# Fitting a minibinder to a DUF4232 domain

An exposed strand edge poses a double chemical problem: its backbone needs hydrogen-bond partners, while the nonpolar side chains beside it need a cover of the right shape. The target here, a DUF4232 domain-containing protein from Rhodococcus, presented such an edge to a 64-residue minibinder, along with a nearby helix and scattered charges. All structures and outcomes described here were computed, and none was measured.

Target sequence: MRITNTGDAPTTVTSVALDSPGFDAAPETRREVQLGPGNRIDVEAGYGAVRCDTAPEPAFALIGVAGASPARVPLATPYDVLGRIHDSDCAAEDLEKAAPVTLIPAPAPPEPTAPLPAQLVVSRGTASGDIRLDEVGGSVLYAVRGALPATMPADQDRLSVDITIDAARCDPHALAEAKKPFVFPLWIAVGSSEPEYSRIPVSEENRRILTNYLTETCDARR

Starting binder: MRKAYLYLEDGVPELVWTESDEIELDPDVIYPVPVISIKKKPDGSVEYESSVAYATADELNDEN

Backbone model:
């Protein structure tokens, strides 16, 4: 969201929030930003959990300005961006209900520098028909390989795919700056649908296992 | 936490998701963004207007 001062006097923006009926409220972004005439700032507008039974529009910006009452301003959105986000979030919820995925890493690699064995387990939730895991990707720190594509036939309730997780990078700079070490892309097709983007869920316990693996493997490779 | 950006590539709108606080913006595409215009009047009241701007990667990276 961009905030522009179109007046001829300095104006201080104190808070910004998105108000959409299709999403739970997120905390206001509190800012103390003075904008001179003609100046702008770009701010992130947070949103909470999707409400799939409610349209995301009409939407409003909740704007705080120093010395003025809070305002609720109708928000013009380009190219139905809130509708696109809403559809994406609802598709992700539907996919998670249809074909839940669990990562089960081995407690340790078979040898100190070997890849970590794991299982990627797909369960049949609400889905009918075949469930296909098309592709899995690594993160910035971990490489993932597996026997994909793999298919759960319509008459089965579970698919277990053997994968390996390897340390992709061990340099201290990458370790210190990694922002998304546990984002592992996954593409799943349900029935005759096209594959949909998802992620391997990584529990806090599995984050600890992967972190320990990376640390130990990188140390051993020196 | 995910962030969503809308961009135009050859006039086609696409939604892209990125994780965390770092955003890799593509210099070859246009990013449509919602705009709230603020005009403070002499009596202390504020006028608001909602519109859409079409930003480049350089414009979005200019936060200060």
């Amino acid at each position: 969201m961009r905030i522009t001062n179109t007046g001829d006097a300095p104006t201080t923006v104190t808070s910004v929030a998105l108000d959409s009926p299709g999403f739970d409220a997120a905390p206001e972004t509190r800012r103390e930003v003075q904008l001179g005439p003609g100046n702008r700032i770009d701010v992130e507008a947070g949103y909470g959990a999707v409400r799939c039974d409610t349209a995301p529009e009409p939407a409003f910006a909740l704007i705080g300005v120093a010395g003025a009452s809070p305002a609720r301003v109708p928000l013009a959105t380009p190219y139905d961006v809130l509708g696109r986000i809403h559809d994406s979030d609802c598709a992700a919820e539907d996919l998670e209900k249809a074909a839940p995925v669990t990562l089960i890493p081995a407690p340790a690699p078979p040898e100190p520098t070997a890849p970590l064995p794991a299982q990627l387990v797909v369960s049949r939730g609400t889905a009918s028909g075949d469930i296909r895991l098309d592709e899995v990707g690594g993160s910035v720190l971990y490489a993932v390989r597996g026997a994909l594509p793999a298919t759960m036939p319509a008459d089965q309730d579970r698919l277990s795919v053997d994968i390996t997780i390897d340390a992709a990078r061990c340099d201290p700079h990458a370790l210190a700056e990694a922002k998304k070490p546990f984002v592992f892309p996954l593409w799943i097709a349900v029935g005759s649908s096209e594959p949909e983007y998802s992620r391997i869920p990584v529990s806090e316990e599995n984050r600890r296992i992967l972190t320990n693996y990376l640390t130990e493997t990188c140390d051993a490779r020196r | 936490m995910r962030k969503a950006y809308l961009y135009l590539e050859d006039g086609v709108p696409e939604l892209v998701w990125t994780e965390s606080d770092e955003i890799e913006l593509d210099p070859d595409v246009i990013y449509p963004v919602p705009v709230i215009s603020i005009k403070k009047k002499p009596d202390g009241s504020v006028e608001y207007e909602s519109s859409v701007a079409y930003a480049t990667a350089d414009e979005l990276n200019d936060e200060n």

Each trial was compared with the parent sequence, meaning the best design up to that point.

## Trial 1: D62F

Binder D62, in the C-terminal loop, had no lasting contact with the target. Its mutation to phenylalanine was predicted to stabilize the complex, and D62F entered the parent sequence. The ring lay against target D42, V43 and E44. It probably helped both by burying surface and by removing a negative charge from an acidic neighborhood.

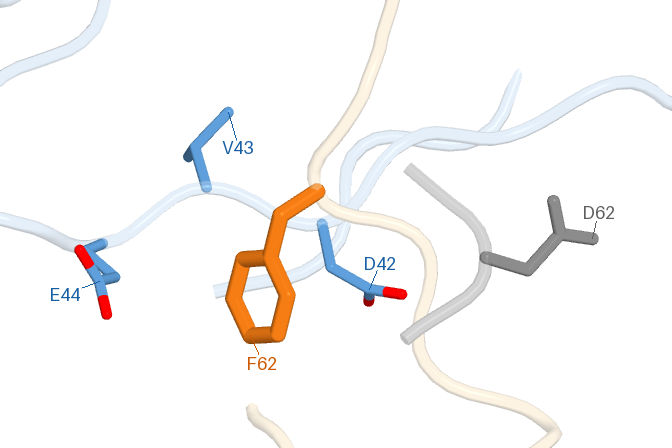
D62F beside target D42, V43 and E44, with the old binder laid onto the new pose, the old side chain gray, the new one orange and target residues blue. These views use one predicted model apiece and draw its polar contacts as dashes; the discussion ignores those that don't recur across predictions.

## Trial 2: W17V and E63D

Binder W17, on the second strand, grazed target Y47, I85 and S88, while loop residue E63 brushed target I41. Together the mutations were predicted to stabilize the complex, and both were carried forward. V17 kept only a light touch on target S88, and D63 on I41. Elsewhere, binder R2 settled against target D89, and binder E19 against R199. Removing a bulky, poorly engaged ring may have eased the fit, but neither mutation was tested alone.

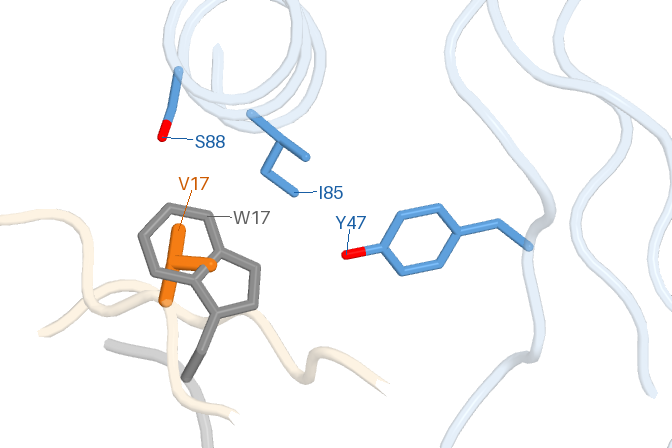
W17V with target Y47, I85 and S88.

## Trial 3: S20E and N61K

In the binder's loops, S20 lightly touched target K180, and N61 hydrogen-bonded through its backbone to target D42. Predicted stability was essentially unchanged, so the parent sequence stayed. E20 remained peripheral, and K61 kept the backbone bonds while bringing a like charge near target R40. Bonds made by the main chain can often survive a change of side chain.

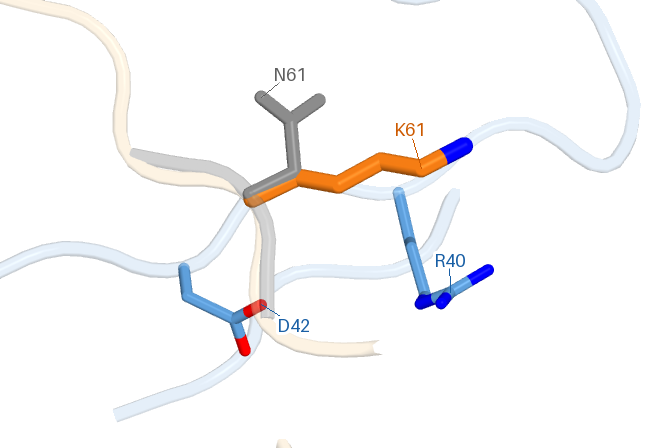
N61K with target R40 and D42.

## Trial 4: L60H

Binder loop residue L60 made glancing contact with target R2 and D42. Histidine here was predicted to destabilize the complex. H60 gained a hydrogen bond to target D42, but binder R2 lost its bond to the backbone of target G48. An exposed hydrogen bond competes with water, so the new one may have paid back little.

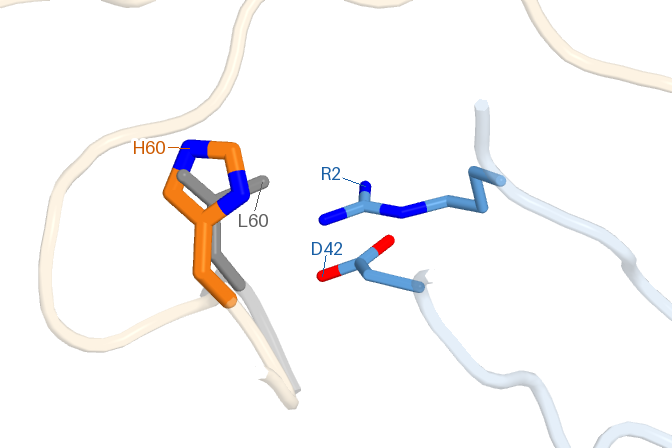
L60H with target R2 and D42.

## Trial 5: R2K and F62D

Binder R2, in the N-terminal loop, rested on target Y47, bonded to the G48 backbone and formed a salt bridge with D89. Binder F62 covered target D42 and E44. The pair of mutations was predicted to destabilize the complex. K2 kept the salt bridge but lacked the G48 bond, D62 only skimmed target R40, and binder N61 lost its backbone pairing with target D42. Reversing the first trial probably hurt, though lysine may have contributed.

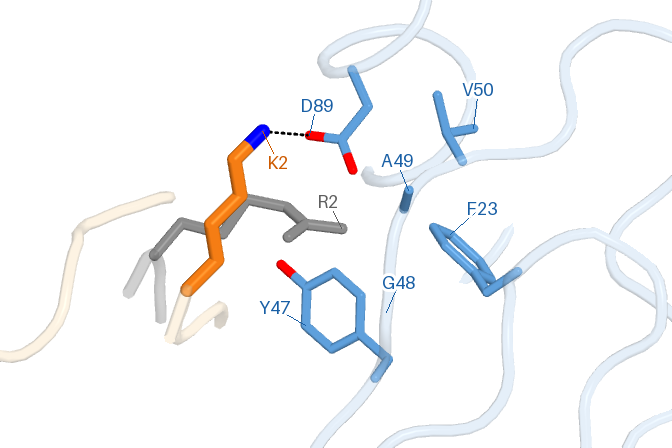
R2K with nearby target residues, including Y47, G48 and D89.

## Trial 6: A4M and N64K

Binder A4, on the first strand, sat against target I85, and terminal N64 brushed target R31, V33 and I41. These mutations were predicted to destabilize the complex severely. M4 reached target Y47 as well as I85, while K64 stayed loosely engaged. Methionine may have crowded a small space, but this trial could not separate the two effects.

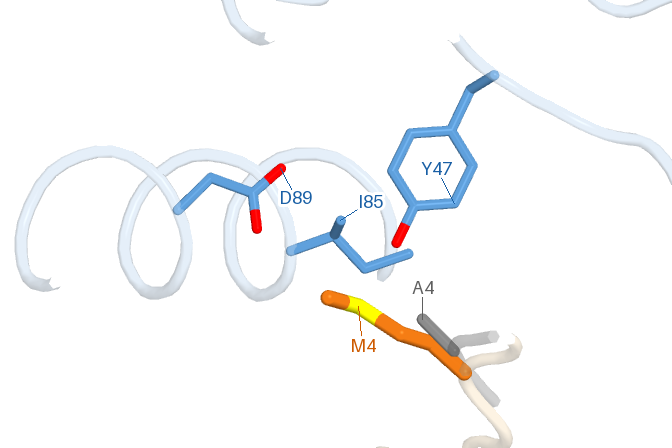
A4M with target Y47, I85 and D89.

## Trial 7: L6Y and L60Y

Binder L6, on the first strand, contacted target V81, and L60 skimmed target R2 and D42. Introducing both tyrosines was predicted to destabilize the complex. Y6 spread over target P78, Y79 and V81 and bonded to the P78 backbone, while Y60 leaned on target D42. However, binder A4 and L15 lost contact with target I85 and R84, respectively, suggesting that the added bulk displaced neighbors from the helix.

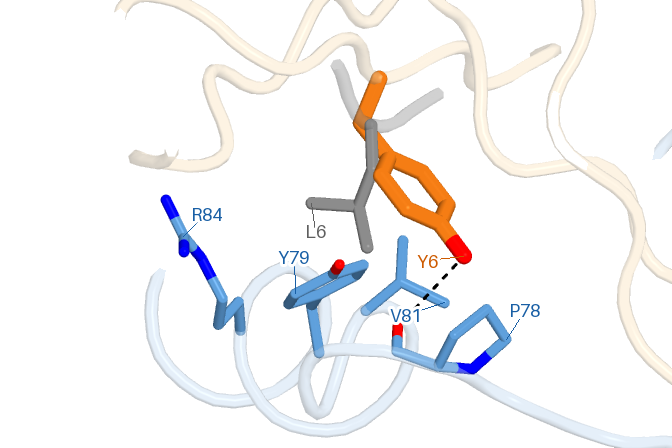
L6Y with target P78, Y79, V81 and R84.

## Trial 8: L6M and F62I

Binder L6 lay against target V81, and F62 against target D42 and E44. The computed effect of replacing them was to destabilize the complex. M6 added contacts with target Y79 and R84, but I62 scarcely reached D42. A branched side chain may substitute poorly for the flat ring, although methionine's share was unknown.

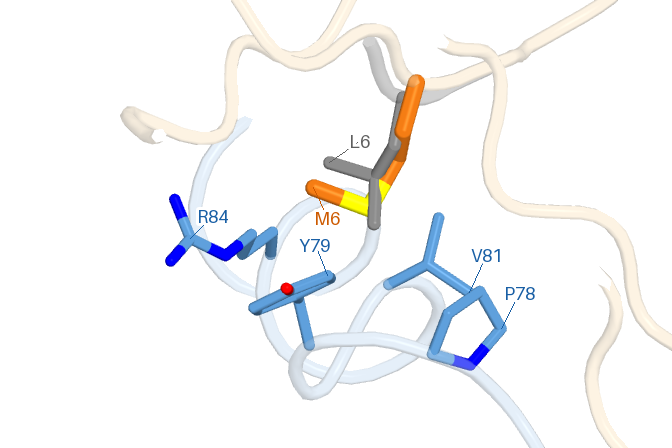
L6M with target P78, Y79, V81 and R84.

## Trial 9: L6P, E19R and Y48T

Binder L6 touched target V81, loop residue E19 formed a salt bridge with target R199, and fourth-strand Y48 covered target I63, V65, A71 and V73. The combination was predicted to destabilize the complex. P6 contacted target Y79 and V81, R19 had no steady partner, and T48 retained only V73. Each could have hurt: proline lacks a backbone hydrogen-bond donor, arginine reversed a complementary charge, and threonine uncovered nonpolar surface.

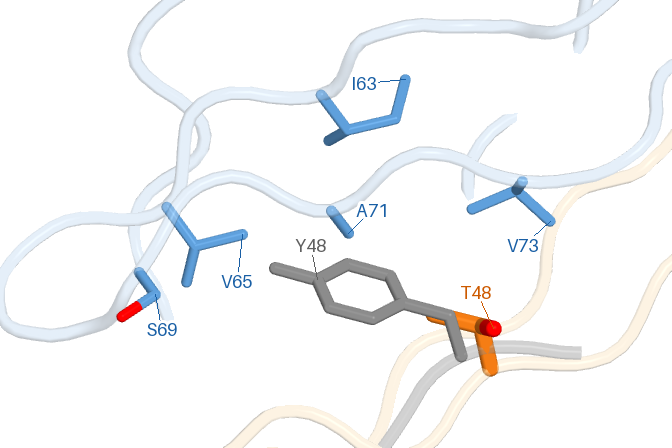
Y48T with target I63, V65, S69, A71 and V73.

## Trial 10: K3V, Y54I and L60S

Binder K3, on the first strand, formed a salt bridge with target E44. Fourth-strand Y54 grazed target Y79, and L60 grazed target R2 and D42. These changes were predicted to destabilize the complex. V3 hardly touched target E44, I54 had no stable contact, and S60 hydrogen-bonded to target D42. Lost coverage of E44 was a plausible cause, as was another polar replacement for L60.

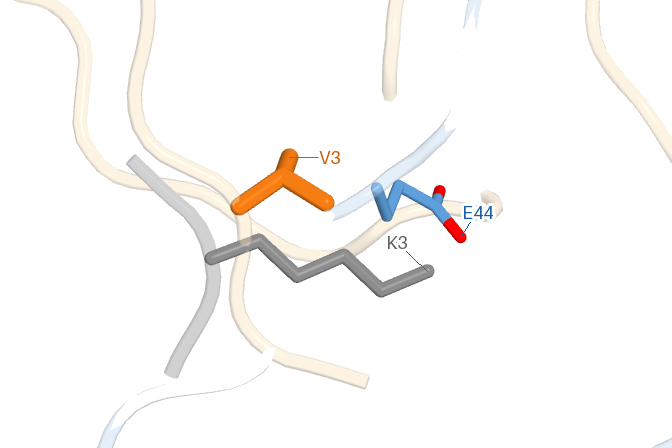
K3V with target E44.

## Trial 11: R2E and I38M

Binder R2 paired with target D89. Binder I38, on the third strand, contacted target I3 and V65 while its backbone bonded to T4 and T6. Mutating both was predicted to destabilize the complex. E2 hydrogen-bonded to target Y47 but placed a negative charge beside D89. M38 kept the strand pairing and exchanged target V65 for T11 and V13. Charge repulsion was the simplest explanation, though it was not isolated.

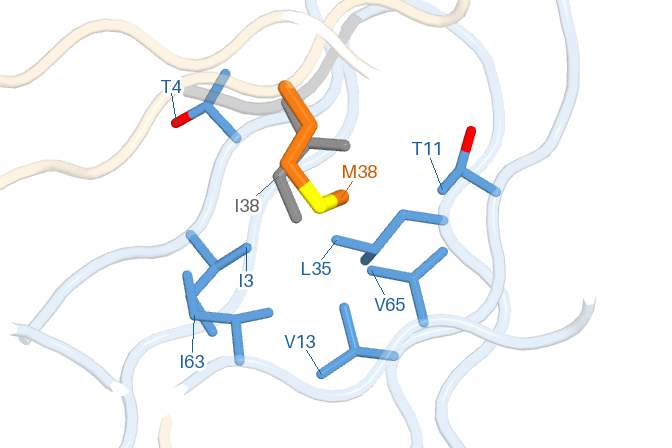
I38M with nearby target residues, including I3, T11, V13 and V65.

## Trial 12: S20Y and S50W

Binder S20 brushed target K180, and fourth-strand S50 hydrogen-bonded to the backbone of target P74 and A76. The aromatic replacements were predicted to destabilize the complex. Y20 engaged target K180, F182, V183 and R207, while W50 lay on target L75 and A76 without the P74 bond. Binder R2 also lost its bond to target G48. The added surface may have come at the expense of better-placed polar contacts.

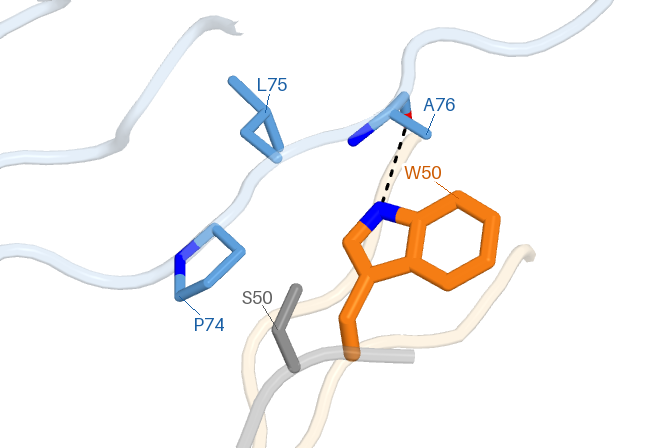
S50W with target P74, L75 and A76.

## Trial 13: S20D, S51T and N61D

Binder S20 and fourth-strand S51 lightly touched target K180 and A76, respectively, and N61 paired with the backbone of target D42. The mutations left predicted stability about the same and were not kept. D20 and T51 stayed marginal, and D61 preserved the backbone bonds, again suggesting that this side chain mattered little.

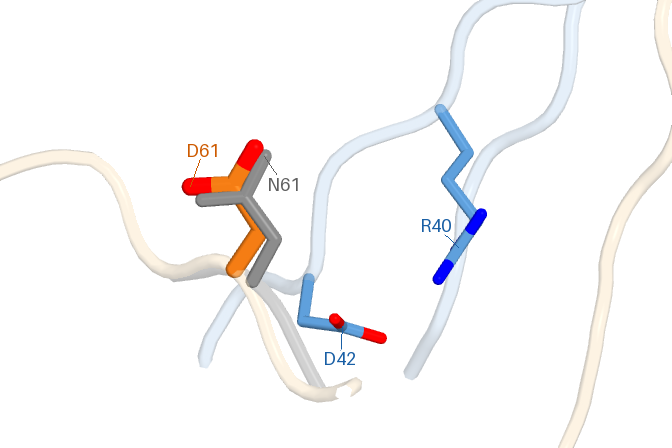
N61D with target R40 and D42.

## Trial 14: A4M

Binder A4, which sat against target I85, was now mutated alone. Methionine was predicted to destabilize the complex. It again reached target Y47 and I85, while binder R2 fitted less closely against target D89 and binder V52 left target A76. This supported crowding at position 4, and the larger penalty in trial 6 suggested that N64K had added harm there.

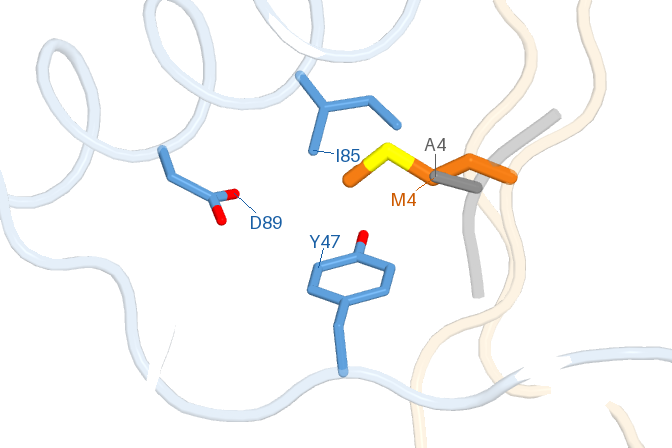
A4M as a single mutation, with target Y47, I85 and D89.

## Trial 15: K3Y, P32I and I36V

Binder K3 paired with target E44. On the third strand, P32 contacted target P78 and Y79, while I36 touched target A61, V73 and L75 and bonded to the R2 and T4 backbone. Together these mutations were predicted to stabilize the complex, and all joined the parent sequence.

Y3 stretched across target E44, A45 and G46, and I32 kept proline's partners. V36 preserved the strand pairing and contacted target I63 and V73, while binder M1 gained target A26, P27 and G46. Broader coverage may have outweighed the lost salt bridge, and isoleucine generally suits a strand better than proline, but no single mutation could be credited.

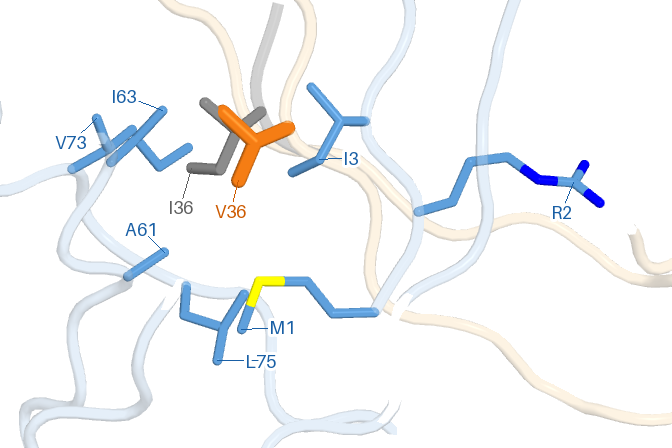
I36V with nearby target residues, including A61, I63, V73 and L75.

## Trial 16: P13W, V35W and I38H

Binder P13, on the second strand, touched target Y79, while third-strand V35 and I38 touched target R2 and I3, respectively. The set was predicted neither to stabilize nor to destabilize the complex appreciably, so the parent sequence stood. W13 reached target R84, W35 hydrogen-bonded to target T4, and H38 bonded to target T4 and T11. Binder L6 and L8 lost their contacts with target V81 and Y79, so gains and losses may have cancelled.

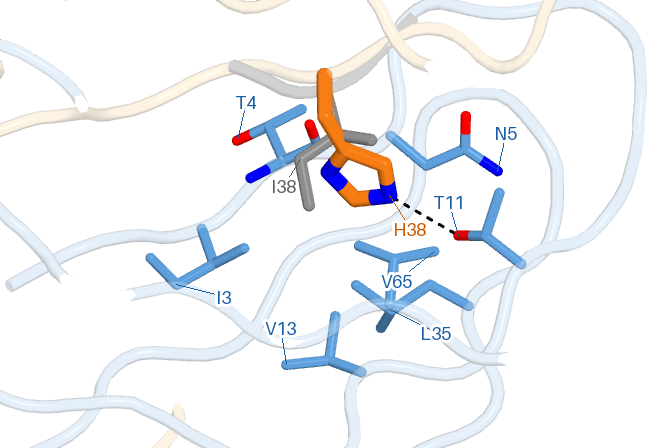
I38H with nearby target residues, including I3, T4, N5 and T11.

## What the predictions favored

The best design came from trial 15 and carried K3Y, W17V, P32I, I36V, D62F and E63D. Its complex was predicted to be far more stable than the starting one, with a confidently modelled interface.

Final binder: MRYAYLYLEDGVPELVVTESDEIELDPDVIYIVPVVSIKKKPDGSVEYESSVAYATADELNFDN

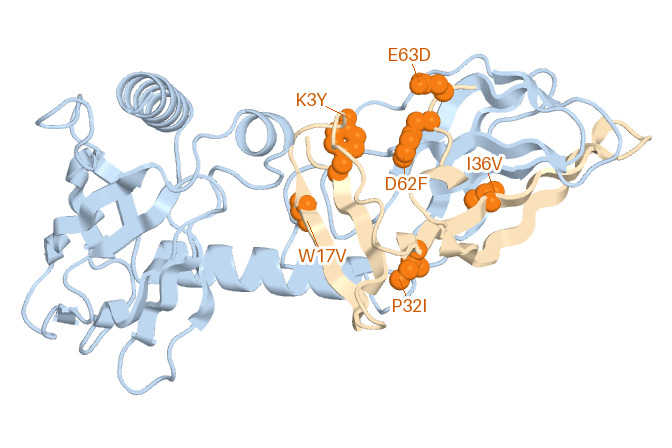
The final complex, with the target pale blue, the binder pale orange and side chains that differ from the start as orange spheres.

The predictions favored a binder whose positions 34, 36 and 38 paired through the backbone with target R2, T4 and T6. Nonpolar side chains surrounded this pairing: binder V36 and aromatic Y48 covered the patch around target V73, while binder L6, L8 and I32 gathered around target Y79.

Elsewhere, the models preferred arginine at binder position 2, facing target D89, a small residue at 4, and phenylalanine at 62, over target D42 and E44. Tyrosine at 3 and valine at 17 were favored only as parts of combinations. Leucine at 60 was never bettered, whereas position 61 tolerated either charge.

The predictions argued against acidic residues at binder positions 2 and 62, added bulk at 4 and, less certainly, shrinking Y48 or placing large rings at 20 and 50. Extra contacts at a mutated residue often brought no predicted benefit when other parts of the interface loosened.